User: This site on a nucleotide-binding protein from Nitrososphaerota poses a mixed chemical problem: a strand edge needs hydrogen-bond partners, while nonpolar patches lie among charged side chains. How does an 82-residue minibinder meet both demands?

The target, possibly one domain of the protein, is: MATREDFSRAAESGKVLAARCPKCSALHLAMTRFCPACGSRGLVAEEVEGRGTVATYTIITVAPEGFEGHTPYAWVVMAIDGTPLRVSGFMAGVASPADLPVGTRVRVAGHDERGVLIERS

The starting binder is: GYHFPFKKSKISTGKAYFVDEDGNEYPDLEMTFLEFEDDDGEIYYAAELTDKDGNIWVQNMSFGQAEIVKKDDDDYALYFFN

Predicted structure:
């Protein structure tokens, strides 16, 4: 079973750790214990490139406790190229929708205590 | 999808500007930041965004590995992505 540490390690290398179901071949994010499509166990770890496009996002203008930082910033949902997967993470320097149009090219750039770090490509 | 029972363990508030998949913009949302802990001690984050008309969006702010669904006013379920 993949751990949060394993997922974070992949993100530090610009990748997303996924898991492929051996029964139905569906691809999922690595922390999935059972295949959500068919219920099978024994998913096989697979790293995918952390490159893609912005699908949706939230600009944080007044940060909650524990996420103080360099506001404004965004929590971005990234659609991963060549997969049905999405990953979310933090992106600095987003003050308005004009700074980050939906569809902007982005990449996984690392990980910290907040989660995955995402940057413009 | 598969869901984990868990309890919300911390709440704080902020403000947000949400942009949906179609590019629609929702400025000036109240944000309730939610922190959840599963049975293994893993921490998950979500934001509940509310506008003045009572519309609600829940954003998974963690690794994107799970969907957080509001089941009741103070009760949420964690579903791993399908």
């Amino acid at each position: 079973m993949a751990t949060r540490e394993d997922f974070s390690r992949a993100a530090e290398s610009g990748k997303v750790l996924a898991a492929r179901c051996p029964k139905c071949s569906a691809l999922h994010l690595a922390m999935t214990r059972f295949c959500p499509a068919c219920g099978s166990r024994g998913l096989v770890a697979e790293e995918v490139e952390g490159r893609g496009t912005v699908a949706t996002y939230t600009i944080i203008t007044v940060a909650p406790e524990g996420f103080e930082g360099h506001t404004p910033y965004a929590w971005v949902v990234m659609a991963i190229d060549g997969t049905p997967l999405r990953v979310s993470g933090f992106m600095a320097g987003v003050a308005s929708p004009a700074d980050l149009p939906v569809g902007t090219r982005v990449r996984v750039a690392g990980h910290d205590e907040r989660g995955v770090l995402i940057e413009r490509s | 999808g598969y869901h984990f029972p868990f309890k919300k363990s911390k709440i704080s508030t902020g403000k947000a500007y949400f942009v949906d998949e179609d590019g629609n913009e929702y400025p000036d949302l109240e944000m309730t930041f939610l922190e959840f802990e599963d049975d293994d001690g893993e921490i998950y984050y979500a934001a509940e965004l509310t506008d003045k008309d009572g519309n609600i969006w829940v954003q998974n702010m963690s690794f994107g590995q799970a969907e957080i669904v509001k089941k009741d006013d103070d009760d949420y379920a964690l579903y791993f992505f399908n």

Expert: It lays its first strand along target Y57 to V62, backbone to backbone. Nearby, binder M61 rests against target W75, and binder F63 against target R4 and F7. All structures here, and all verdicts on whether binding rises, falls or holds, are computed rather than measured. Each mutant is compared with the baseline, the best design so far.

User: In brief, what is the expected effect of F81Y on binding?

Expert: It is expected to have essentially no effect, so the baseline stays. Binder F81, in a loop, only grazes target P36. Tyrosine does the same, and its added hydroxyl finds no partner on the target.

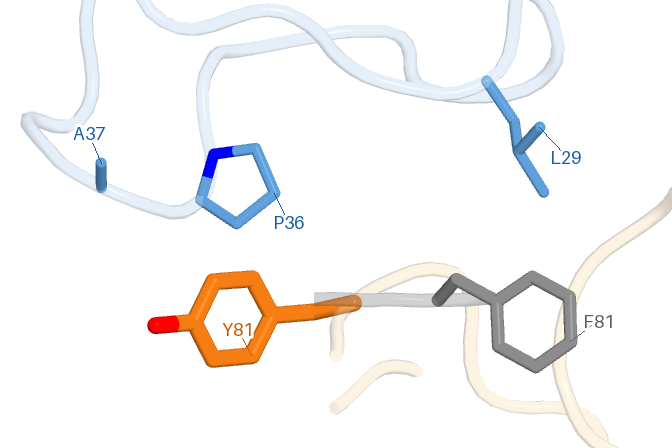
F81Y near target L29, P36 and A37, with the old side chain gray, the new one orange and target residues blue. Dashes in these pictures mark polar contacts in a single prediction; the text counts only contacts that most of the models share.

User: Would swapping the baseline for the G14W mutant improve our hit?

Expert: No, it is a large predicted setback. Binder G14, in the first strand, just brushes target V62. With tryptophan there, no reliable bound arrangement emerges. Glycine has no side chain, so a bulky indole plausibly lacks room beside the paired strands.

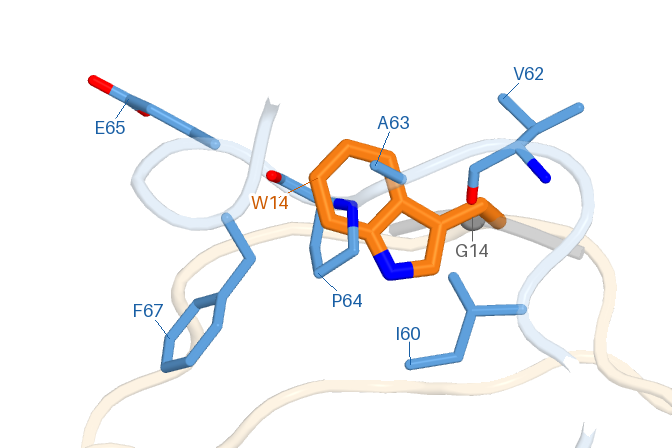
G14W laid onto the earlier design's pose, with target I60, V62, A63, P64, E65 and F67.

User: Suppose L49H were introduced. What would happen to binding?

Expert: It would probably weaken, so L49 stays. This leucine, in the binder's fourth strand, rests on target T58, whereas histidine makes no lasting contact. Binder F33 also trades target F67 for I60, and binder M31 leaves target P64. A polar ring seems a poorer cover for threonine's methyl group.

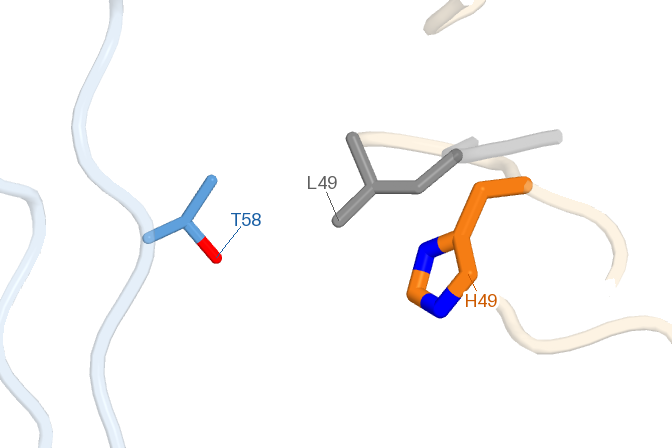
L49H beside target T58.

User: Is Y17L together with F63Y favourable?

Expert: The pair is predicted to be neutral, and neither is kept. In the first strand, L17 preserves tyrosine's backbone bonding to target I59 and its packing against I59 and P97. In the loop, Y63 meets target R4, F7, G115 and V116 just as phenylalanine does. A backbone hydrogen bond appears at target W75 while another disappears at R4.

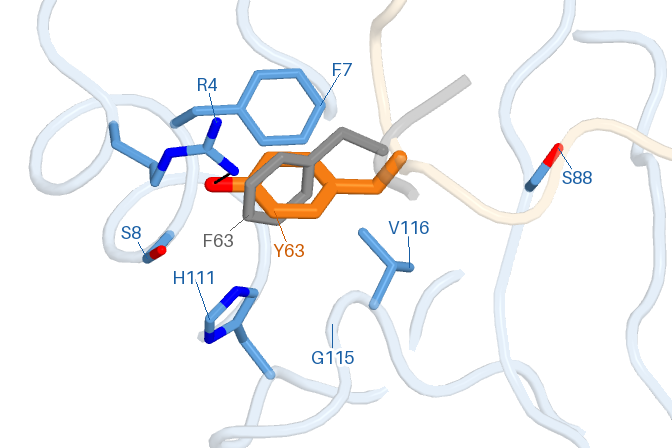
F63Y among target R4, F7, S8, S88, H111, G115 and V116.

User: Rate S12L with A16P.

Expert: Harmful, most likely, and both are dropped. Binder S12 lies against target E65, but leucine only skims A63 and P64. Position 16 has little contact as either alanine or proline, yet neighbouring binder K15 loses its hydrogen bonds to target T61 and V62. Proline lacks an amide hydrogen and may distort the strand, though its effect cannot be separated from the leucine's.

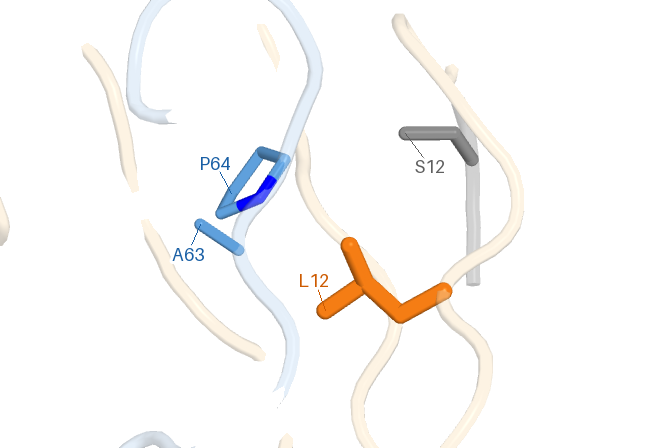
S12L near target A63 and P64, with the old binder laid onto the new pose.

User: What effect is expected from S12A, G14I and E25Y together?

Expert: They are expected to diminish binding greatly, so the baseline stands. Binder residue 12 moves from target E65 to P64, I14 makes only glancing contact with target I60 and V62, and Y25, in the second strand, sits on target P97 as glutamate does. Binder K15 again loses its bonds to target T61 and V62. Crowding at position 14 would fit G14W too, but G14I is not isolated here.

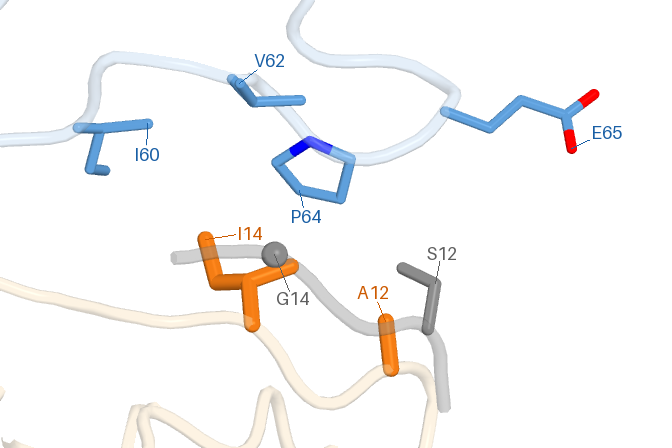
G14I and S12A with target I60, V62, P64 and E65.

User: Would the E21T mutant be an improvement?

Expert: No, it is predicted to be a lateral change, and E21 remains. Both side chains pack against target T56 from a binder loop, but threonine gives up the salt bridge to target R86. That ion pair apparently adds little, perhaps because water competes for both charges.

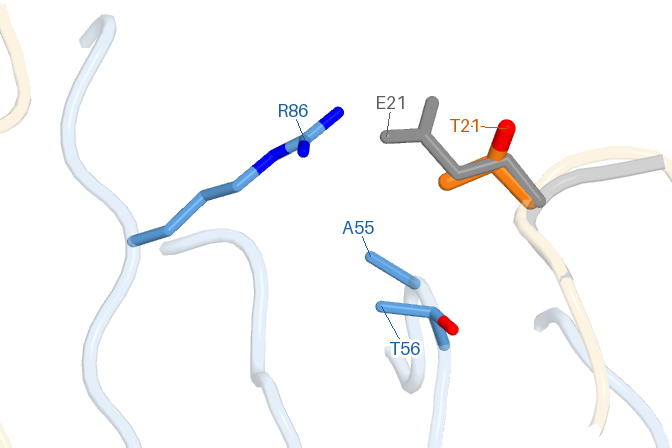
E21T beside target A55, T56 and R86.

User: Suppose we introduce V19L. What happens?

Expert: Binding would likely improve, and this mutant becomes the baseline. In the first strand, V19 packs against target Y57 and P97. Leucine keeps the packing and backbone pairing with Y57 and reaches V102, while contacts with P97 and T56 lapse. The binder also shifts: its Y17 meets target Y57, its Q59 meets target W75, and its G64 pairs with the backbone of target S88. The longer nonpolar side chain may help as much by reseating the binder as by its own packing.

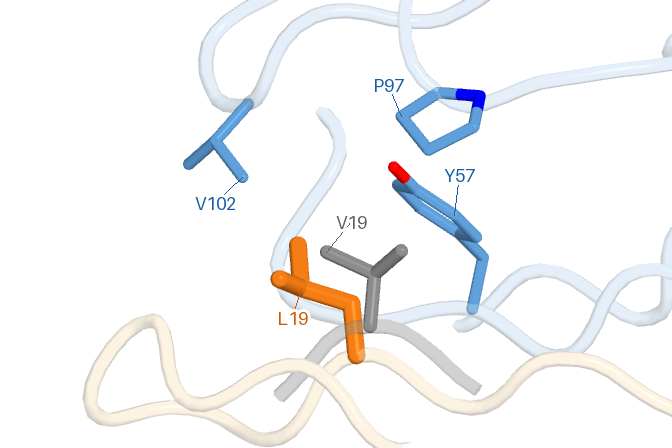
V19L with target Y57, P97 and V102.

User: Is F63Y combined with I68P favourable?

Expert: No, it is predicted to be unfavourable, and neither is kept. Binder Y63 retains target R4 and F7, exchanges M31 for H111 and G115, and hydrogen-bonds to H111. But binder I68, in the sixth strand, packs on target W75, while proline only grazes T58. The pairing with target S88 also goes. Since F63Y appears in an earlier neutral pair, proline is the likelier cause.

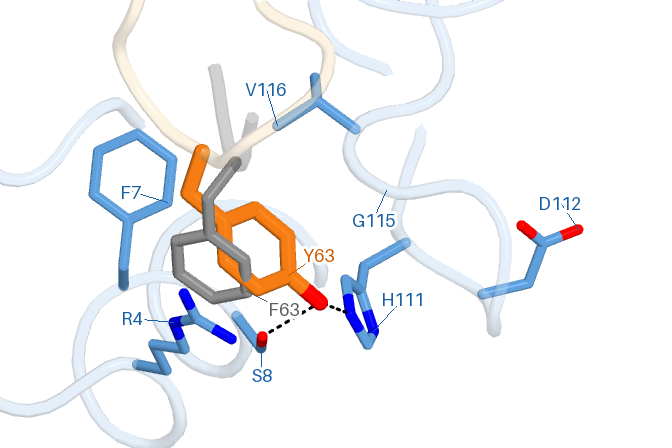
F63Y among target R4, F7, S8, H111, D112, G115 and V116.

User: How do you rate F18M?

Expert: Most likely harmful, so F18 stays. This first-strand residue hardly meets target Y57 and T58, and methionine actually packs better on T58. However, binder L19 loses target V102 and binder I68 loses target W75. The ring may support the binder's own shape, though the contacts cannot establish that.

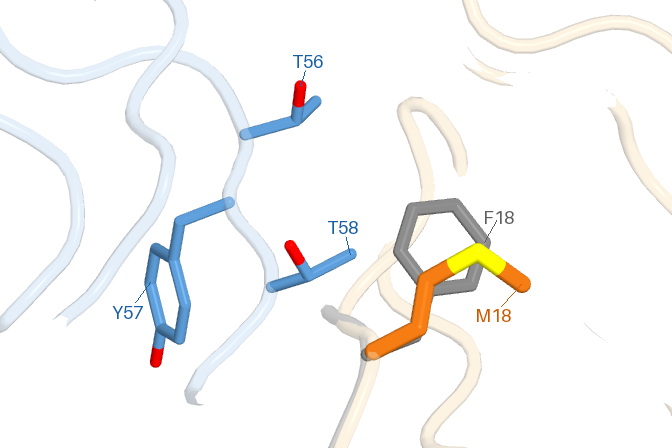
F18M beside target T56, Y57 and T58.

User: What should Q59L with M61W do to binding?

Expert: The pair is expected to diminish it and is set aside. Binder Q59, in the fifth strand, hydrogen-bonds to target T58 and packs on W75. Leucine touches both but cannot make that bond. Binder W61 keeps methionine's contacts with target W75 and F90 and bonds to the R114 backbone, while binder L19 loses target V102. Losing glutamine's amide may be the cost, but neither substitution is tested alone.

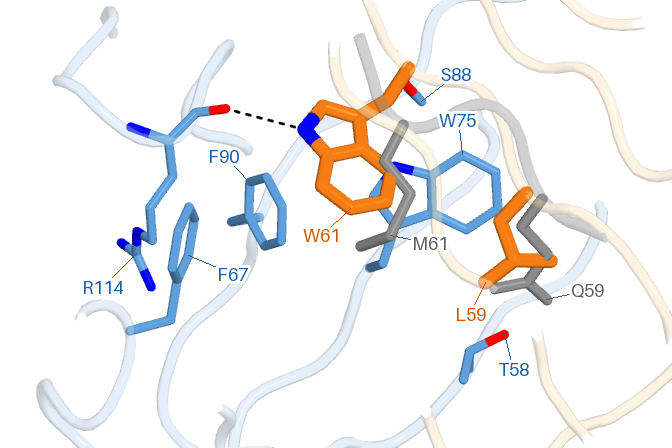
M61W and Q59L with target T58, F67, W75, S88, F90 and R114.

User: Would a mutant with F33R, M61W and F63W improve on the baseline?

Expert: Yes, an improvement is predicted, and all three carry forward. Binder R33, in the third strand, lies on target P64 and F67 as phenylalanine does, presumably through its aliphatic stem. Binder W61 adds target I60 to W75 and F90. Binder W63 keeps target R4 and M31 and trades F7 for H111. Broad indoles may fill these surfaces better, although the credit is shared. M61W is evidently acceptable here, which casts more suspicion on Q59L.

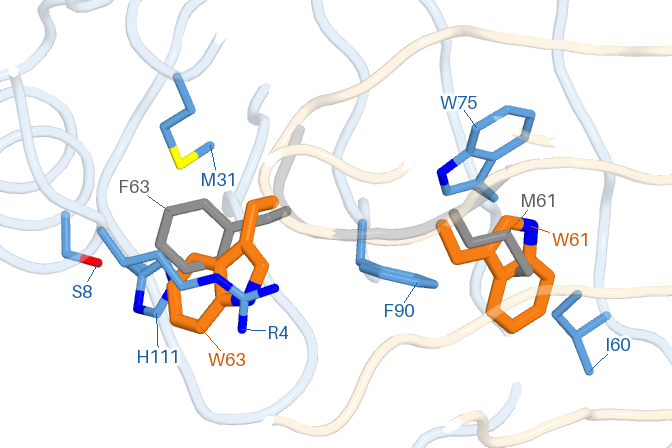
F63W and M61W with target R4, S8, M31, I60, W75, F90 and H111.

User: Suppose K15R, G64P and I68P were introduced together.

Expert: Binding would probably weaken severely, so none is adopted. Binder R15 preserves lysine's contacts with target T61 and V62, and P68 still touches target W75. But P64 in the binder's loop replaces glycine's backbone pairing with target S88 by packing against target M31. Binder W61 loses target I60 and binder A66 loses target V77, despite a new salt bridge from binder E67 to target R86. The rigid prolines are the natural suspects.

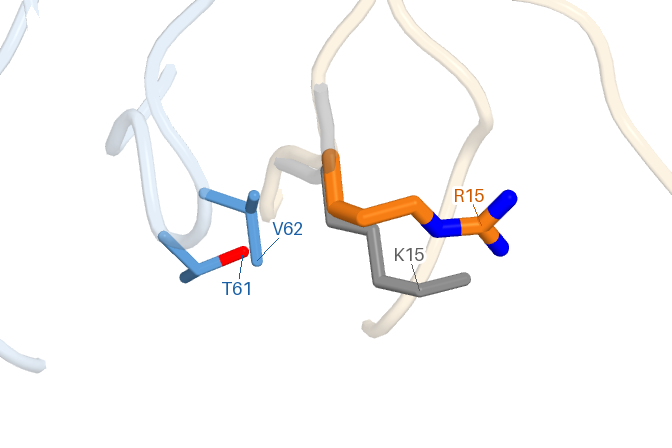
K15R beside target T61 and V62.

User: Is K15R with R33M a favourable change?

Expert: Yes, it is predicted to be favourable and becomes the baseline. Binder R15 holds target T61 and V62 as before, and M33 takes over arginine's packing on target P64 and F67. Nearby, binder I11 gains target F67 and binder S12 hydrogen-bonds to the target E65 backbone, though binder M31 and Y44 lose some packing. Uncharged methionine may suit that nonpolar patch better, but either substitution could be responsible.

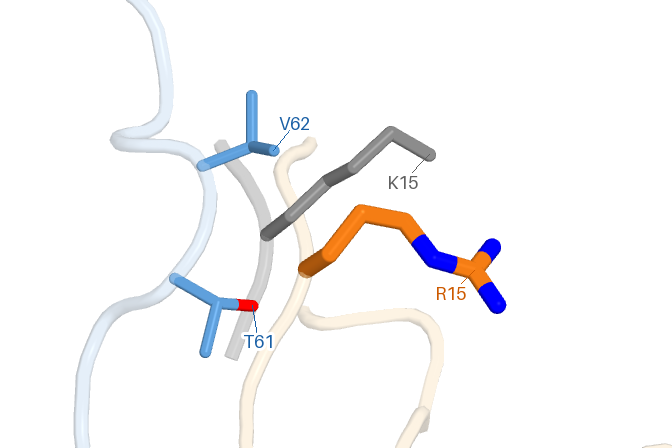
K15R with target T61 and V62.

User: Rate G64P with I68P on this baseline.

Expert: Harmful, most likely, so both are rejected. Binder P68 keeps isoleucine's contact with target W75, but binder P64 touches target F7 instead of pairing with S88. Binder W63 loses target H111 and G115, and binder A66 loses target V77. The E67 salt bridge to target R86 returns without rescuing the mutant. Proline probably restricts the backbone shape this stretch needs.

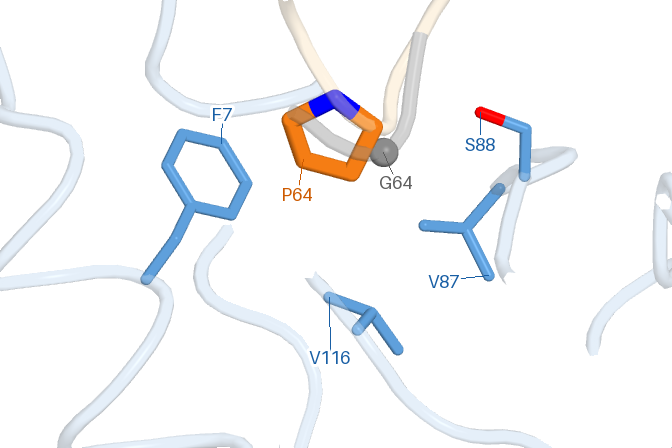
G64P near target F7, V87, S88 and V116.

User: What is the expected effect of Q65L?

Expert: It is expected to diminish binding, so Q65 stays. Either residue at this binder loop position makes a backbone hydrogen bond to target S88. Elsewhere, binder F81 loses its backbone bond to target R4, while binder M31 regains target P64. The local contacts do not explain the decline.

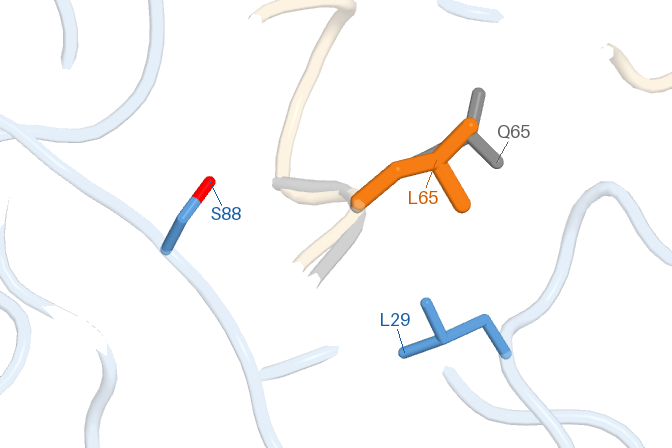
Q65L beside target L29 and S88.

User: Which design comes out best, and what does this target want?

Expert: The best carries K15R, V19L, F33M, M61W and F63W. Its predicted binding is far better than the starting design's, and its interface is modelled with confidence.

Its sequence is: GYHFPFKKSKISTGRAYFLDEDGNEYPDLEMTMLEFEDDDGEIYYAAELTDKDGNIWVQNWSWGQAEIVKKDDDDYALYFFN

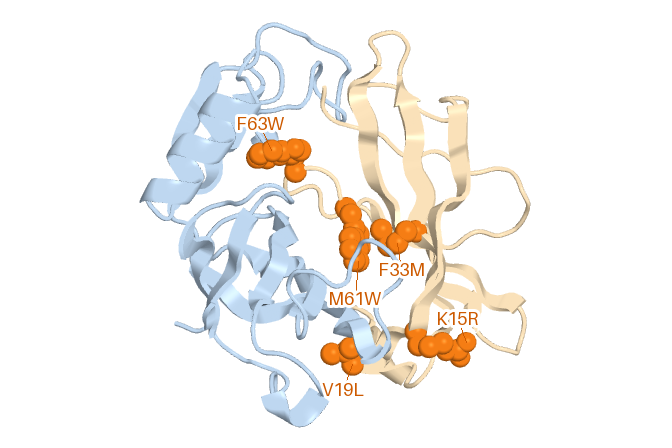
The whole final complex, with the target pale blue, the binder pale orange and side chains that differ from the start as orange spheres.

The predictions favor an intact strand pairing, with binder R15, Y17 and L19 bonded along target Y57 to V62, and a further backbone anchor from binder G64 and Q65 to target S88.

Around these, they favor nonpolar cover: leucine at binder 19 against target Y57, leucine at 49 against T58, and methionine at 33 against P64 and F67. They also favor large aromatics, with binder W61 against target I60, Y73, W75 and F90, and binder W63 against target R4, H111 and G115. Support for positions 15, 33, 61 and 63 comes only from combined substitutions. Glutamine suits binder 59, where it can bond to target T58, while the salt bridge to target R86 appears dispensable.

The predictions argue against bulk at binder 14, histidine at 49, methionine at 18 and leucine at 65. Every mutant with proline at 16, 64 or 68 is also predicted to bind more weakly, so new contacts seem a poor trade for disturbing the backbone that pairs with this target.